# Molecular recognition of SufU by a nanobody

The site on SufU posed a problem of mixed chemistry. Nonpolar side chains on its helices lay between an acidic stretch near the N-terminus and a region rich in lysine and arginine. A binder had to cover the greasy middle while compensating any charged group that it took away from water.

The target was the Fe-S cluster assembly sulfur transfer protein SufU from Mesoaciditogaceae, possibly a single domain of it: MRDFSDLYAEIIMDHQKHPRNFGTLPIFDKEVQMTNSSCGDQISLQVKFEDGKIKDIKFKGMGCAISMASASVMTELLKGTDVNEAKRISSEFIEMVTNGKAPVDDLKDAQVFSGVSKYPMRVKCATLAWHAVQKALSD

The starting binder was a 117-residue nanobody: DVQLVESGGGVVQPGGSLRLSCVASGYIYGIWFIGWYRQAPGKEREKVAHIESDGTTNYADSAKGRFTISRDESKNTVYLQMNSLRPEDTAAYYCRAFLLDRVKLYWGQGTLVTVSS

Folding the sequences together gives this model.
């Protein structure tokens, strides 16, 4: 874990600078908006389902670099996944960041946020997008 | 913004010691890790050591056993104690910090270390 700090920083910076799936969908099944009152971050998430999978997913928002990078990683990881698996993976991410749980392999690049658990004031920034997708998948 | 200012470089004989300092100023609340890289003439910049916000340290193989990174939080300063210096340690040494909450990497200007007889 300690040996990977530089790699994790590079991945987070890349997602902040080049956010994946940023924008809106022309057709969607779900739209969720969420706000983190602690830092004023906002996210709008649009999801299109097909055959029990997340067919497409896009986000827009205004907020800190952590929330933007986390949303980018979330959309890249979950696009094309089964809805039930996406729910499970999202829960694993929230546990990792909130409670310091060791990341499971299914988190892939999302595990780069494991260090956020050391910064309680930043946990809400990192988890905002993942709570938003949980809500989108629950309704 | 964060500014990083290195000091403590100089010329030293093989086997000698130097202590480098990196003073961080500006918005420093959010540093995930801070540490040292170096670049010898004609070579790529390489990691030497870093220290994380919780005190966890990491060392390159070339530094293990000879170099010690430490932090004085009251002075916002990170130190690199370099012992048993060798000519191959000759390089410009740079302080580097990553701020997680800004998702941004900062470098200092560097300080020169020359190890020669």
């Amino acid at each position: 874990m300690r040996d990977f700090s530089d790699l994790y920083a590079e991945i987070i910076m890349d997602h902040q600078k080049h956010p994946r799936n940023f924008g809106t969908l022309p057709i969607f099944d779900k739209e969720v908006q969420m706000t983190n009152s602690s830092c004023g971050d906002q996210i709008s998430l649009q999801v299109k389902f097909e055959d029990g999978k997340i067919k497409d997913i896009k986000f827009k928002g205004m907020g800190c670099a952590i929330s933007m990078a986390s949303a980018s990683v979330m959309t890249e990881l979950l696009k094309g996944t089964d809805v039930n698996e996406a729910k499970r993976i999202s829960s694993e991410f929230i546990e990792m960041v909130t409670n310091g749980k060791a990341p499971v392999d299914d988190l892939k690049d999302a595990q780069v946020f494991s260090g956020v658990s050391k910064y309680p004031m930043r946990v809400k920034c990192a988890t905002l997008a993942w709570h938003a997708v949980q809500k989108a998948l629950s309704d | 913004d964060v500014q990083l200012v290195e000091s403590g470089g100089g010329v030293v004989q093989p086997g000698g010691s130097l202590r480098l300092s990196c003073v961080a100023s500006g918005y420093i609340y959010g540093i995930w890790f801070i540490g040292w890289y170096r670049q010898a003439p004609g070579k790529e910049r390489e990691k030497v050591a870093h220290i994380e916000s919780d005190g966890t340290t990491n060392y390159a193989d070339s530094a293990k056993g000879r170099f010690t990174i430490s932090r004085d939080e009251s002075k916002n300063t990170v130190y690199l104690q370099m012992n048993s210096l060798r000519p191959e340690d000759t390089a410009a040494y740079y302080c580097r910090a990553f701020l997680l909450d800004r998702v941004k990497l900062y470098w200092g200007q560097g300080t020169l270390v020359t190890v020669s007889s």

Residues are numbered sequentially along each chain, without an antibody numbering scheme. All structures and effects came from computational prediction, and none was measured. Each mutant was compared with its parent, the best design up to that point.

## 1. D101S

D101S, in CDR3, gave a poorer predicted binder. The aspartate had lain against target R122 and formed a salt bridge with it, whereas serine only grazed R122 and I66. Binder W32 also lost contact with target Y8. A short, neutral hydroxyl was probably a weak substitute for a carboxylate beside arginine, and D101 was kept.

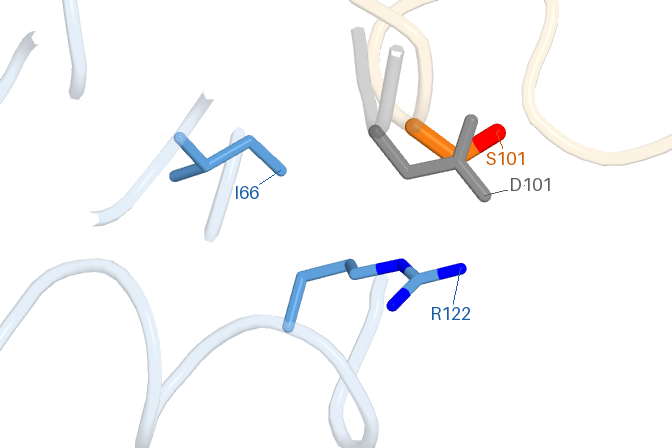
D101S near target I66 and R122, with the old side chain in gray, the new one in orange and target residues in blue. Only one of the repeated predictions is pictured each time, with dashes for its possible hydrogen bonds; some don't hold up in repeat predictions, and the text doesn't count them.

## 2. L100K

L100K was predicted to be severely damaging. The CDR3 leucine had rested against target V116 and Y119, but the lysine mutant could not be placed reliably on the target. Burying a charged amine among nonpolar groups is costly, which may explain the result. The parent stood.

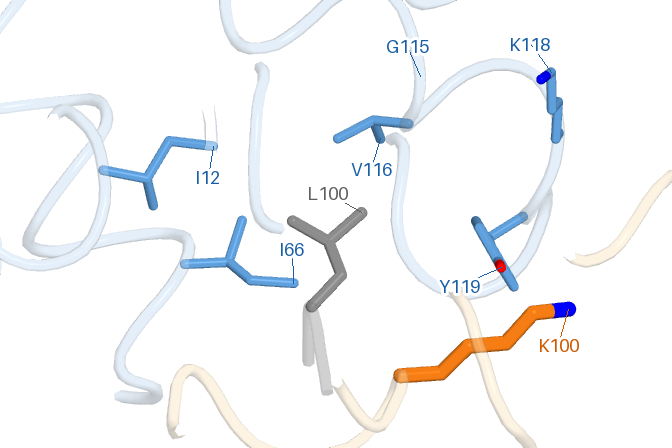
L100K laid onto the parent's pose, among target I12, I66, V116, K118 and Y119.

## 3. S53T and L100Y

With S53T and L100Y together, predicted binding was greatly reduced. In the parent, CDR2 S53 had hydrogen-bonded to target Y119, beside the nonpolar contacts of binder L100. The mutant yielded no trustworthy complex. Either the added methyl of threonine or the bulky phenol of tyrosine might have crowded this region, and neither mutation was retained.

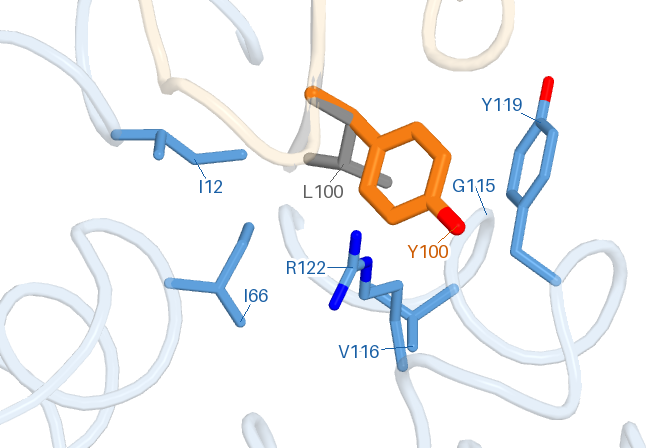
L100Y among target I12, I66, V116, Y119 and R122.

## 4. W32L and L100I

The combination of W32L and L100I outperformed the parent in silico. In CDR1, W32 had touched target Y8, I12 and G115, and leucine kept only G115. Position 100 moved from target V116 and Y119 to I12 and I66, an aliphatic setting suited to isoleucine.

The effects spread further. Binder Y29 settled against target M121 and R122 and hydrogen-bonded to the M121 backbone. Meanwhile, binder S53 lost its hydrogen bond to Y119, and binder D54 lost its contact and salt bridge with K118. The repacking apparently outweighed these losses, although neither mutation could be credited alone. Both were carried forward.

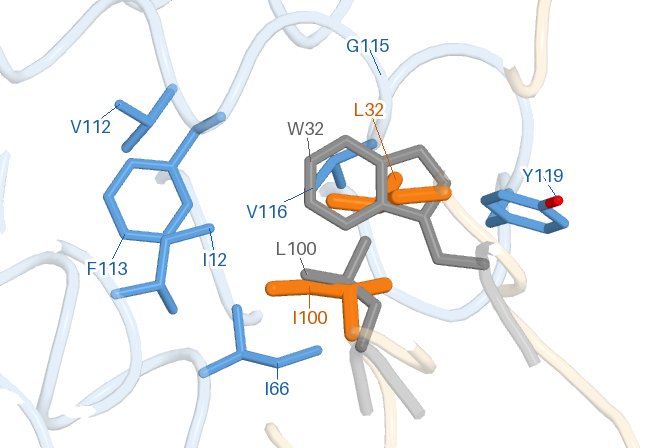
W32L and L100I with target I12, I66, F113, G115, V116 and Y119.

## 5. Y29E

Y29E reduced predicted binding. The CDR1 tyrosine had lain across target Y119, M121 and R122 while bonding to the M121 backbone. Glutamate merely brushed R122 and formed no salt bridge, despite the complementary charge. Binder S53 gained a hydrogen bond to the target G115 backbone and binder I100 reached F113, but these gains seemingly could not replace the tyrosine, which was kept.

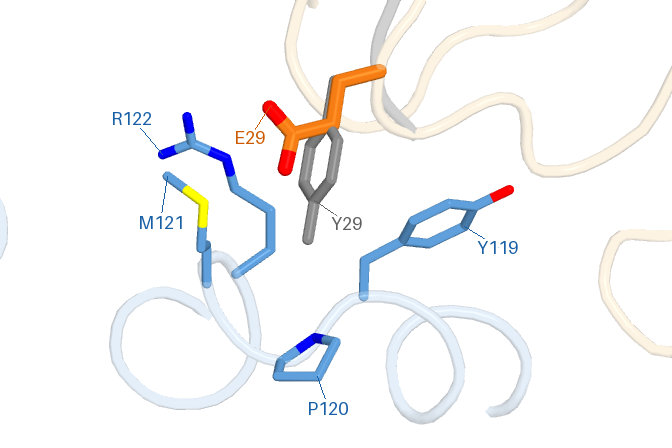
Y29E beside target Y119, P120, M121 and R122.

## 6. F33S and T56Y

The mutant carrying F33S and T56Y underperformed in silico. CDR1 F33 had covered target S5 and A9, and serine held no lasting contact. In CDR2, tyrosine replaced an unengaged threonine, lying against target R2 and hydrogen-bonding to its backbone. Binder D54 also formed a salt bridge with R2, and binder Y27 a hydrogen bond to R122. Uncovering the helix may have cost more than these additions returned. Both mutations were dropped.

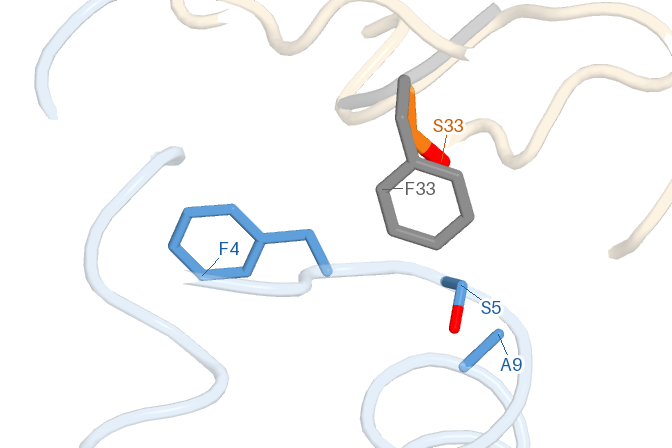
F33S facing target F4, S5 and A9.

## 7. Y29W

Y29W produced a much poorer predicted binder. Tryptophan maintained none of the tyrosine's contacts with target Y119, M121 and R122, and binder S53 drew away from target K118. The indole is larger than a phenol and presents its hydrogen-bond donor in a different place, so it probably could not reproduce the fit. The parent was unchanged.

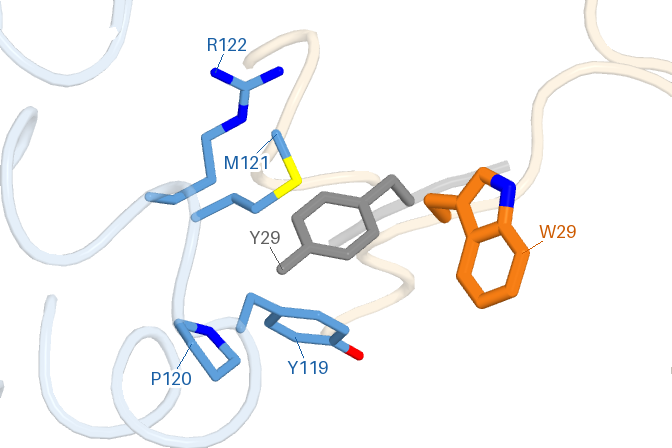
Y29W beside target Y119, P120, M121 and R122.

## 8. G30Y

G30Y was predicted to be strongly damaging. The CDR1 glycine had only skimmed target Y119, while the new ring lay against Y119 and R122. However, neighboring binder Y29 lost its contacts with M121 and R122, including the hydrogen bond. A side chain here may have competed with Y29 for space, or disturbed a loop shape that glycine allowed. G30 stayed.

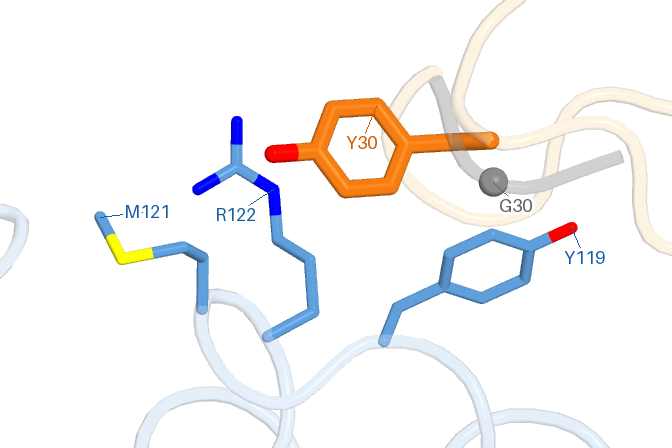
G30Y near target Y119, M121 and R122.

## 9. Y29F

Predicted binding fell sharply with Y29F. Only a hydroxyl was removed, yet phenylalanine lost the ring's contacts with target Y119, M121 and R122 along with the bond to the M121 backbone. Taken with the glutamate and tryptophan mutants, this suggested that the position needed both a ring and a precisely placed donor. The contacts did not clearly explain why glutamate had been the least harmful. Y29 was retained.

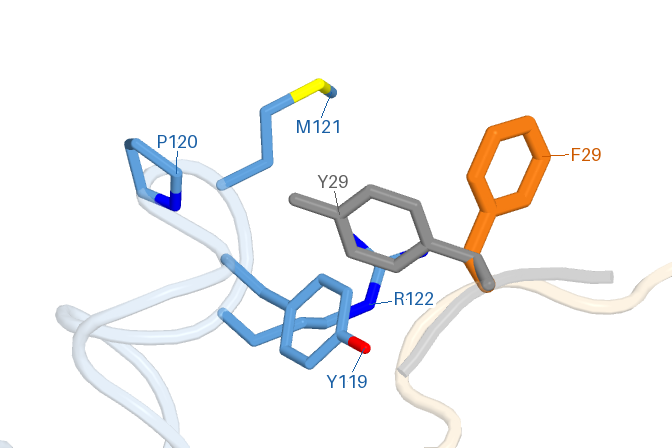
Y29F beside target Y119, P120, M121 and R122.

## 10. N58Y

N58Y was predicted to be advantageous. The CDR2 asparagine had scarcely reached target D3, whereas tyrosine lay along M1, R2 and D3. Its broad ring probably added buried surface at the edge of the site, where a hydroxyl could remain hydrated, and other contacts were undisturbed. This mutant became the parent.

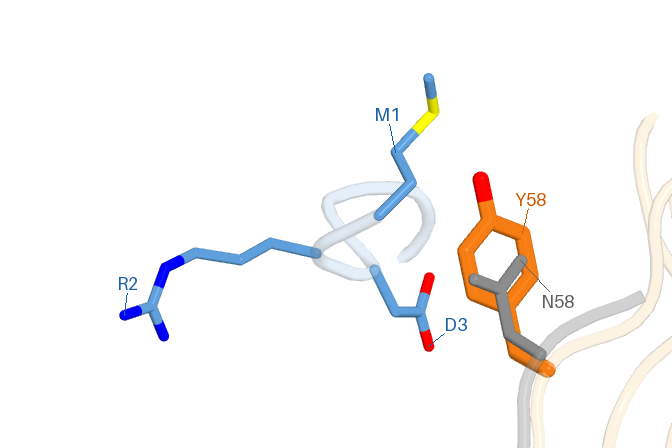
N58Y alongside target M1, R2 and D3.

## 11. H50Y

H50Y gave a poorer predicted binder. The CDR2 histidine had both touched and hydrogen-bonded to target D3. Tyrosine contacted D3 and S5 without that bond, and binder L105 additionally reached target A9. The compact imidazole may have suited this polar spot better than the longer phenol, and H50 remained.

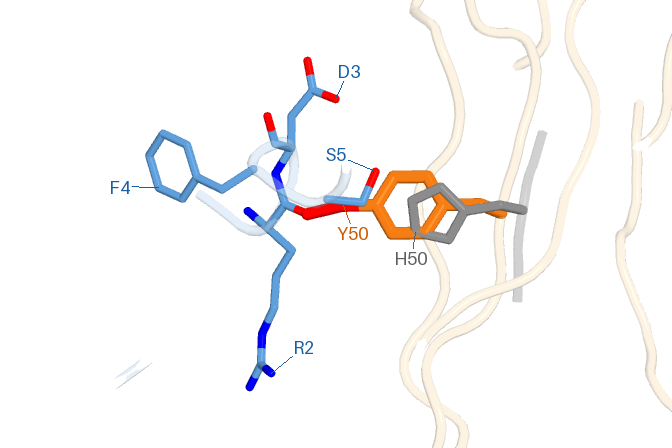
H50Y facing target R2, D3, F4 and S5.

## 12. I31W and L105S

Together, I31W and L105S improved predicted binding. CDR1 position 31 kept its hydrogen bond to target Y119, which used the binder's backbone and so needed no particular side chain. In CDR3, serine still touched target M13, as leucine had.

Elsewhere, binder Y37 closed against target D6, D54 against K118, and I100 against F113. Binder H50 lost its hydrogen bond to D3, and binder S53 left K118 and Y119. The mutated residues' own contacts did not explain the gain, which may have come from a small resettling of the interface. Both mutations were carried forward.

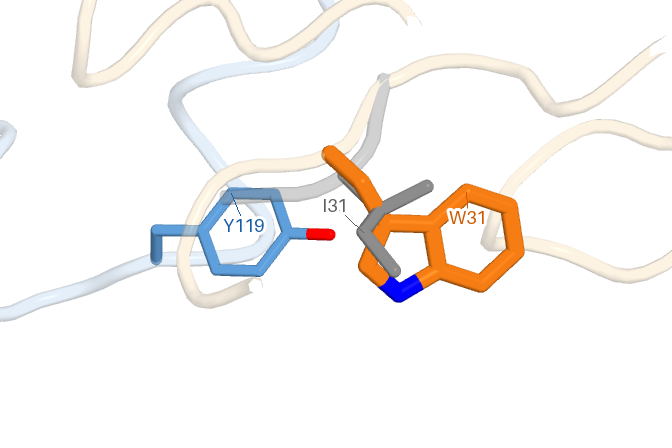
I31W next to target Y119.

## 13. F33A and R102M

The pairing of F33A with R102M underperformed badly in silico, and no dependable binding mode emerged. Binder F33 had covered target S5 and A9, whereas CDR3 R102 had made only glancing contact with A65. As with F33S, loss of the ring was a plausible cause, but each mutant had carried a second mutation. The parent stood.

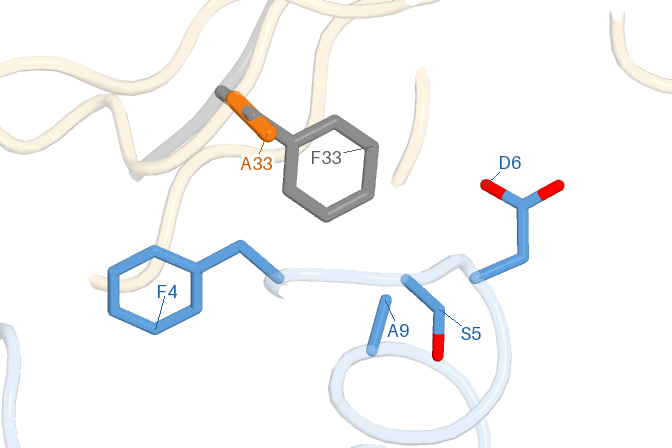
F33A facing target F4, S5, D6 and A9.

## 14. G30E and R96F

G30E combined with R96F made a far poorer predicted binder. Unlike glycine, glutamate lay against target Y119 and R122 and formed a salt bridge with R122. As with G30Y, though, binder Y29 was dislodged, here from Y119 and M121. In CDR3, R96 had formed salt bridges with target D6 and E10, while phenylalanine found no stable partner.

New hydrogen bonds from binder H50 to target S5 and from binder S53 to the G115 backbone evidently did not compensate. Either mutation could have done the harm, and both were discarded.

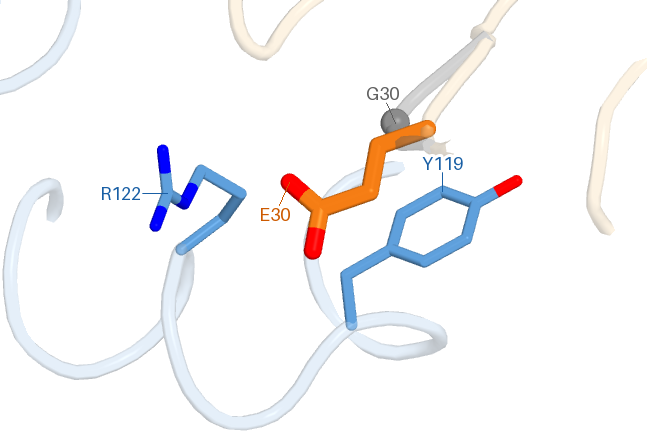
G30E near target Y119 and R122.

## 15. Y27A and I100V

Y27A with I100V was predicted to be highly damaging. CDR1 Y27 had been in marginal contact with target R122, and alanine lost even that. I100 had spanned target I66, F113 and V116, but valine, one carbon smaller, reached only V116. Binder F98 gained contact with target I12, while binder Y29 lost its bond to the M121 backbone. An underfilled nonpolar patch, a less supported CDR1, or both could have been responsible. Neither mutation was kept.

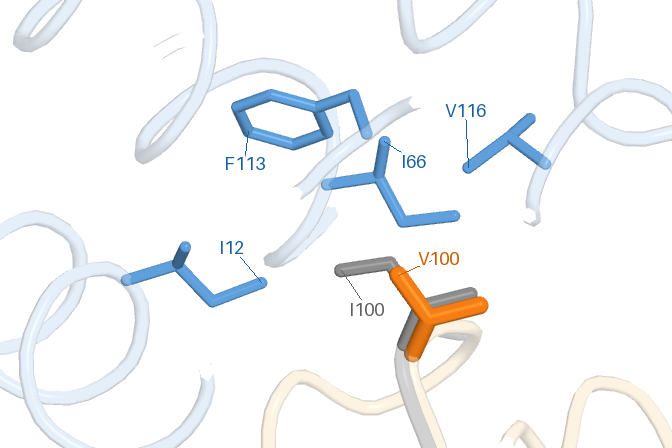
I100V among target I12, I66, F113 and V116.

## 16. R96V

R96V greatly reduced predicted binding, leaving the position of the nanobody uncertain. Arginine had bridged target D6 and E10, and a short, uncharged valine could pair with neither. This single mutation showed the importance of R96 directly, most likely as the counter-charge to the acidic helix face. Arginine was retained.

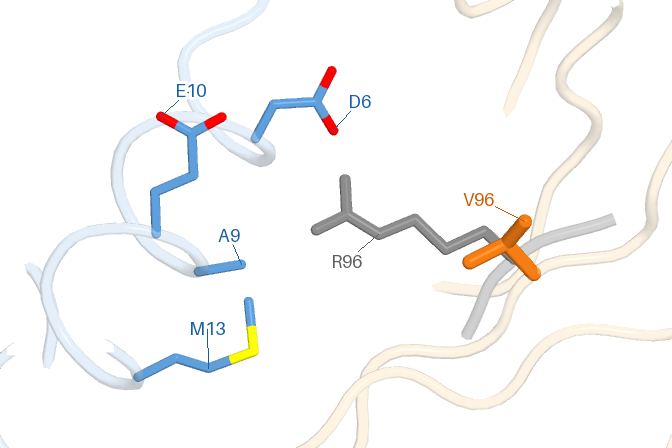
R96V facing target D6, A9, E10 and M13.

## 17. Y27E and R96Y

The Y27E and R96Y mutant fell far below the parent in silico. Glutamate at position 27 made no persistent contact, even with nearby target R122. Tyrosine at position 96 only grazed target D6 and A9, forfeiting arginine's salt bridges. Binder Y29 left M121, and binder I100 exchanged I66 for I12 and Y119, while binder F98 also reached I12. The result was consistent with a need for positive charge at position 96, although Y27E may have contributed. Both mutations were dropped.

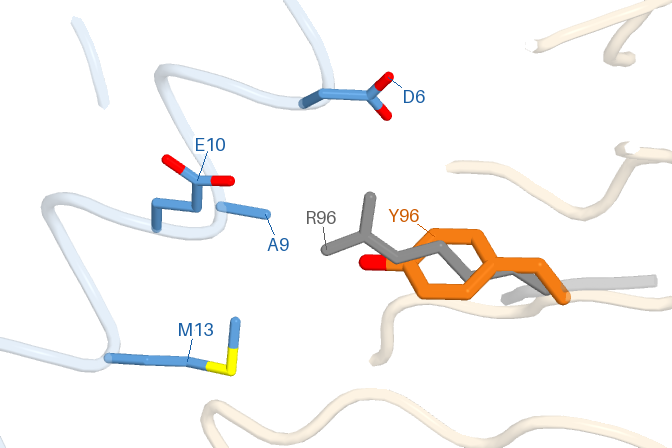
R96Y facing target D6, A9, E10 and M13.

## What the predictions favored at this site

The best design was mutant 12, which carried I31W, W32L, N58Y, L100I and L105S. It was a far better predicted binder than the starting nanobody, with a confidently modelled interface.

Its sequence was: DVQLVESGGGVVQPGGSLRLSCVASGYIYGWLFIGWYRQAPGKEREKVAHIESDGTTYYADSAKGRFTISRDESKNTVYLQMNSLRPEDTAAYYCRAFLIDRVKSYWGQGTLVTVSS

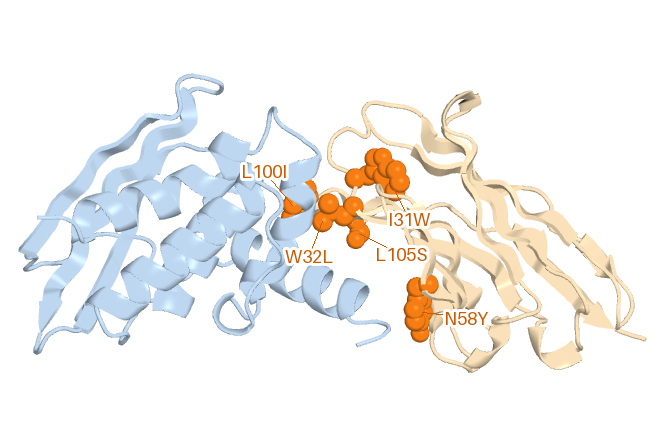
The final complex, with the target in pale blue, the binder in pale orange and side chains that differ from the start as orange spheres.

On the acidic helix, the predictions favored arginine at binder position 96, paired with target D6 and E10. Framework K47 added salt bridges to D3 and D6, and framework Y37 hydrogen-bonded to D6. Near the target's N-terminus, tyrosine was preferred at binder position 58 and histidine at 50.

In the middle, the favored arrangement was nonpolar. Binder I100 met target I66, F113 and V116, with binder L32 against G115 and binder F33 over S5 and A9. Binder F98 and V103, never varied, covered target M13 and its neighbors. At the basic end, the predictions favored a carboxylate at binder position 101 for target R122, and specifically tyrosine at 29 for Y119, R122 and the M121 backbone, with glycine beside it at 30.

The changes to avoid were loss of charge at 96 or 101, replacement of Y29, a large side chain at 30 and lysine at 100. On evidence from paired mutations only, so were tyrosine or valine at 100 and a small residue at 33. A new contact or salt bridge did not improve predicted binding when Y29 or the R96 salt bridges were lost along the way.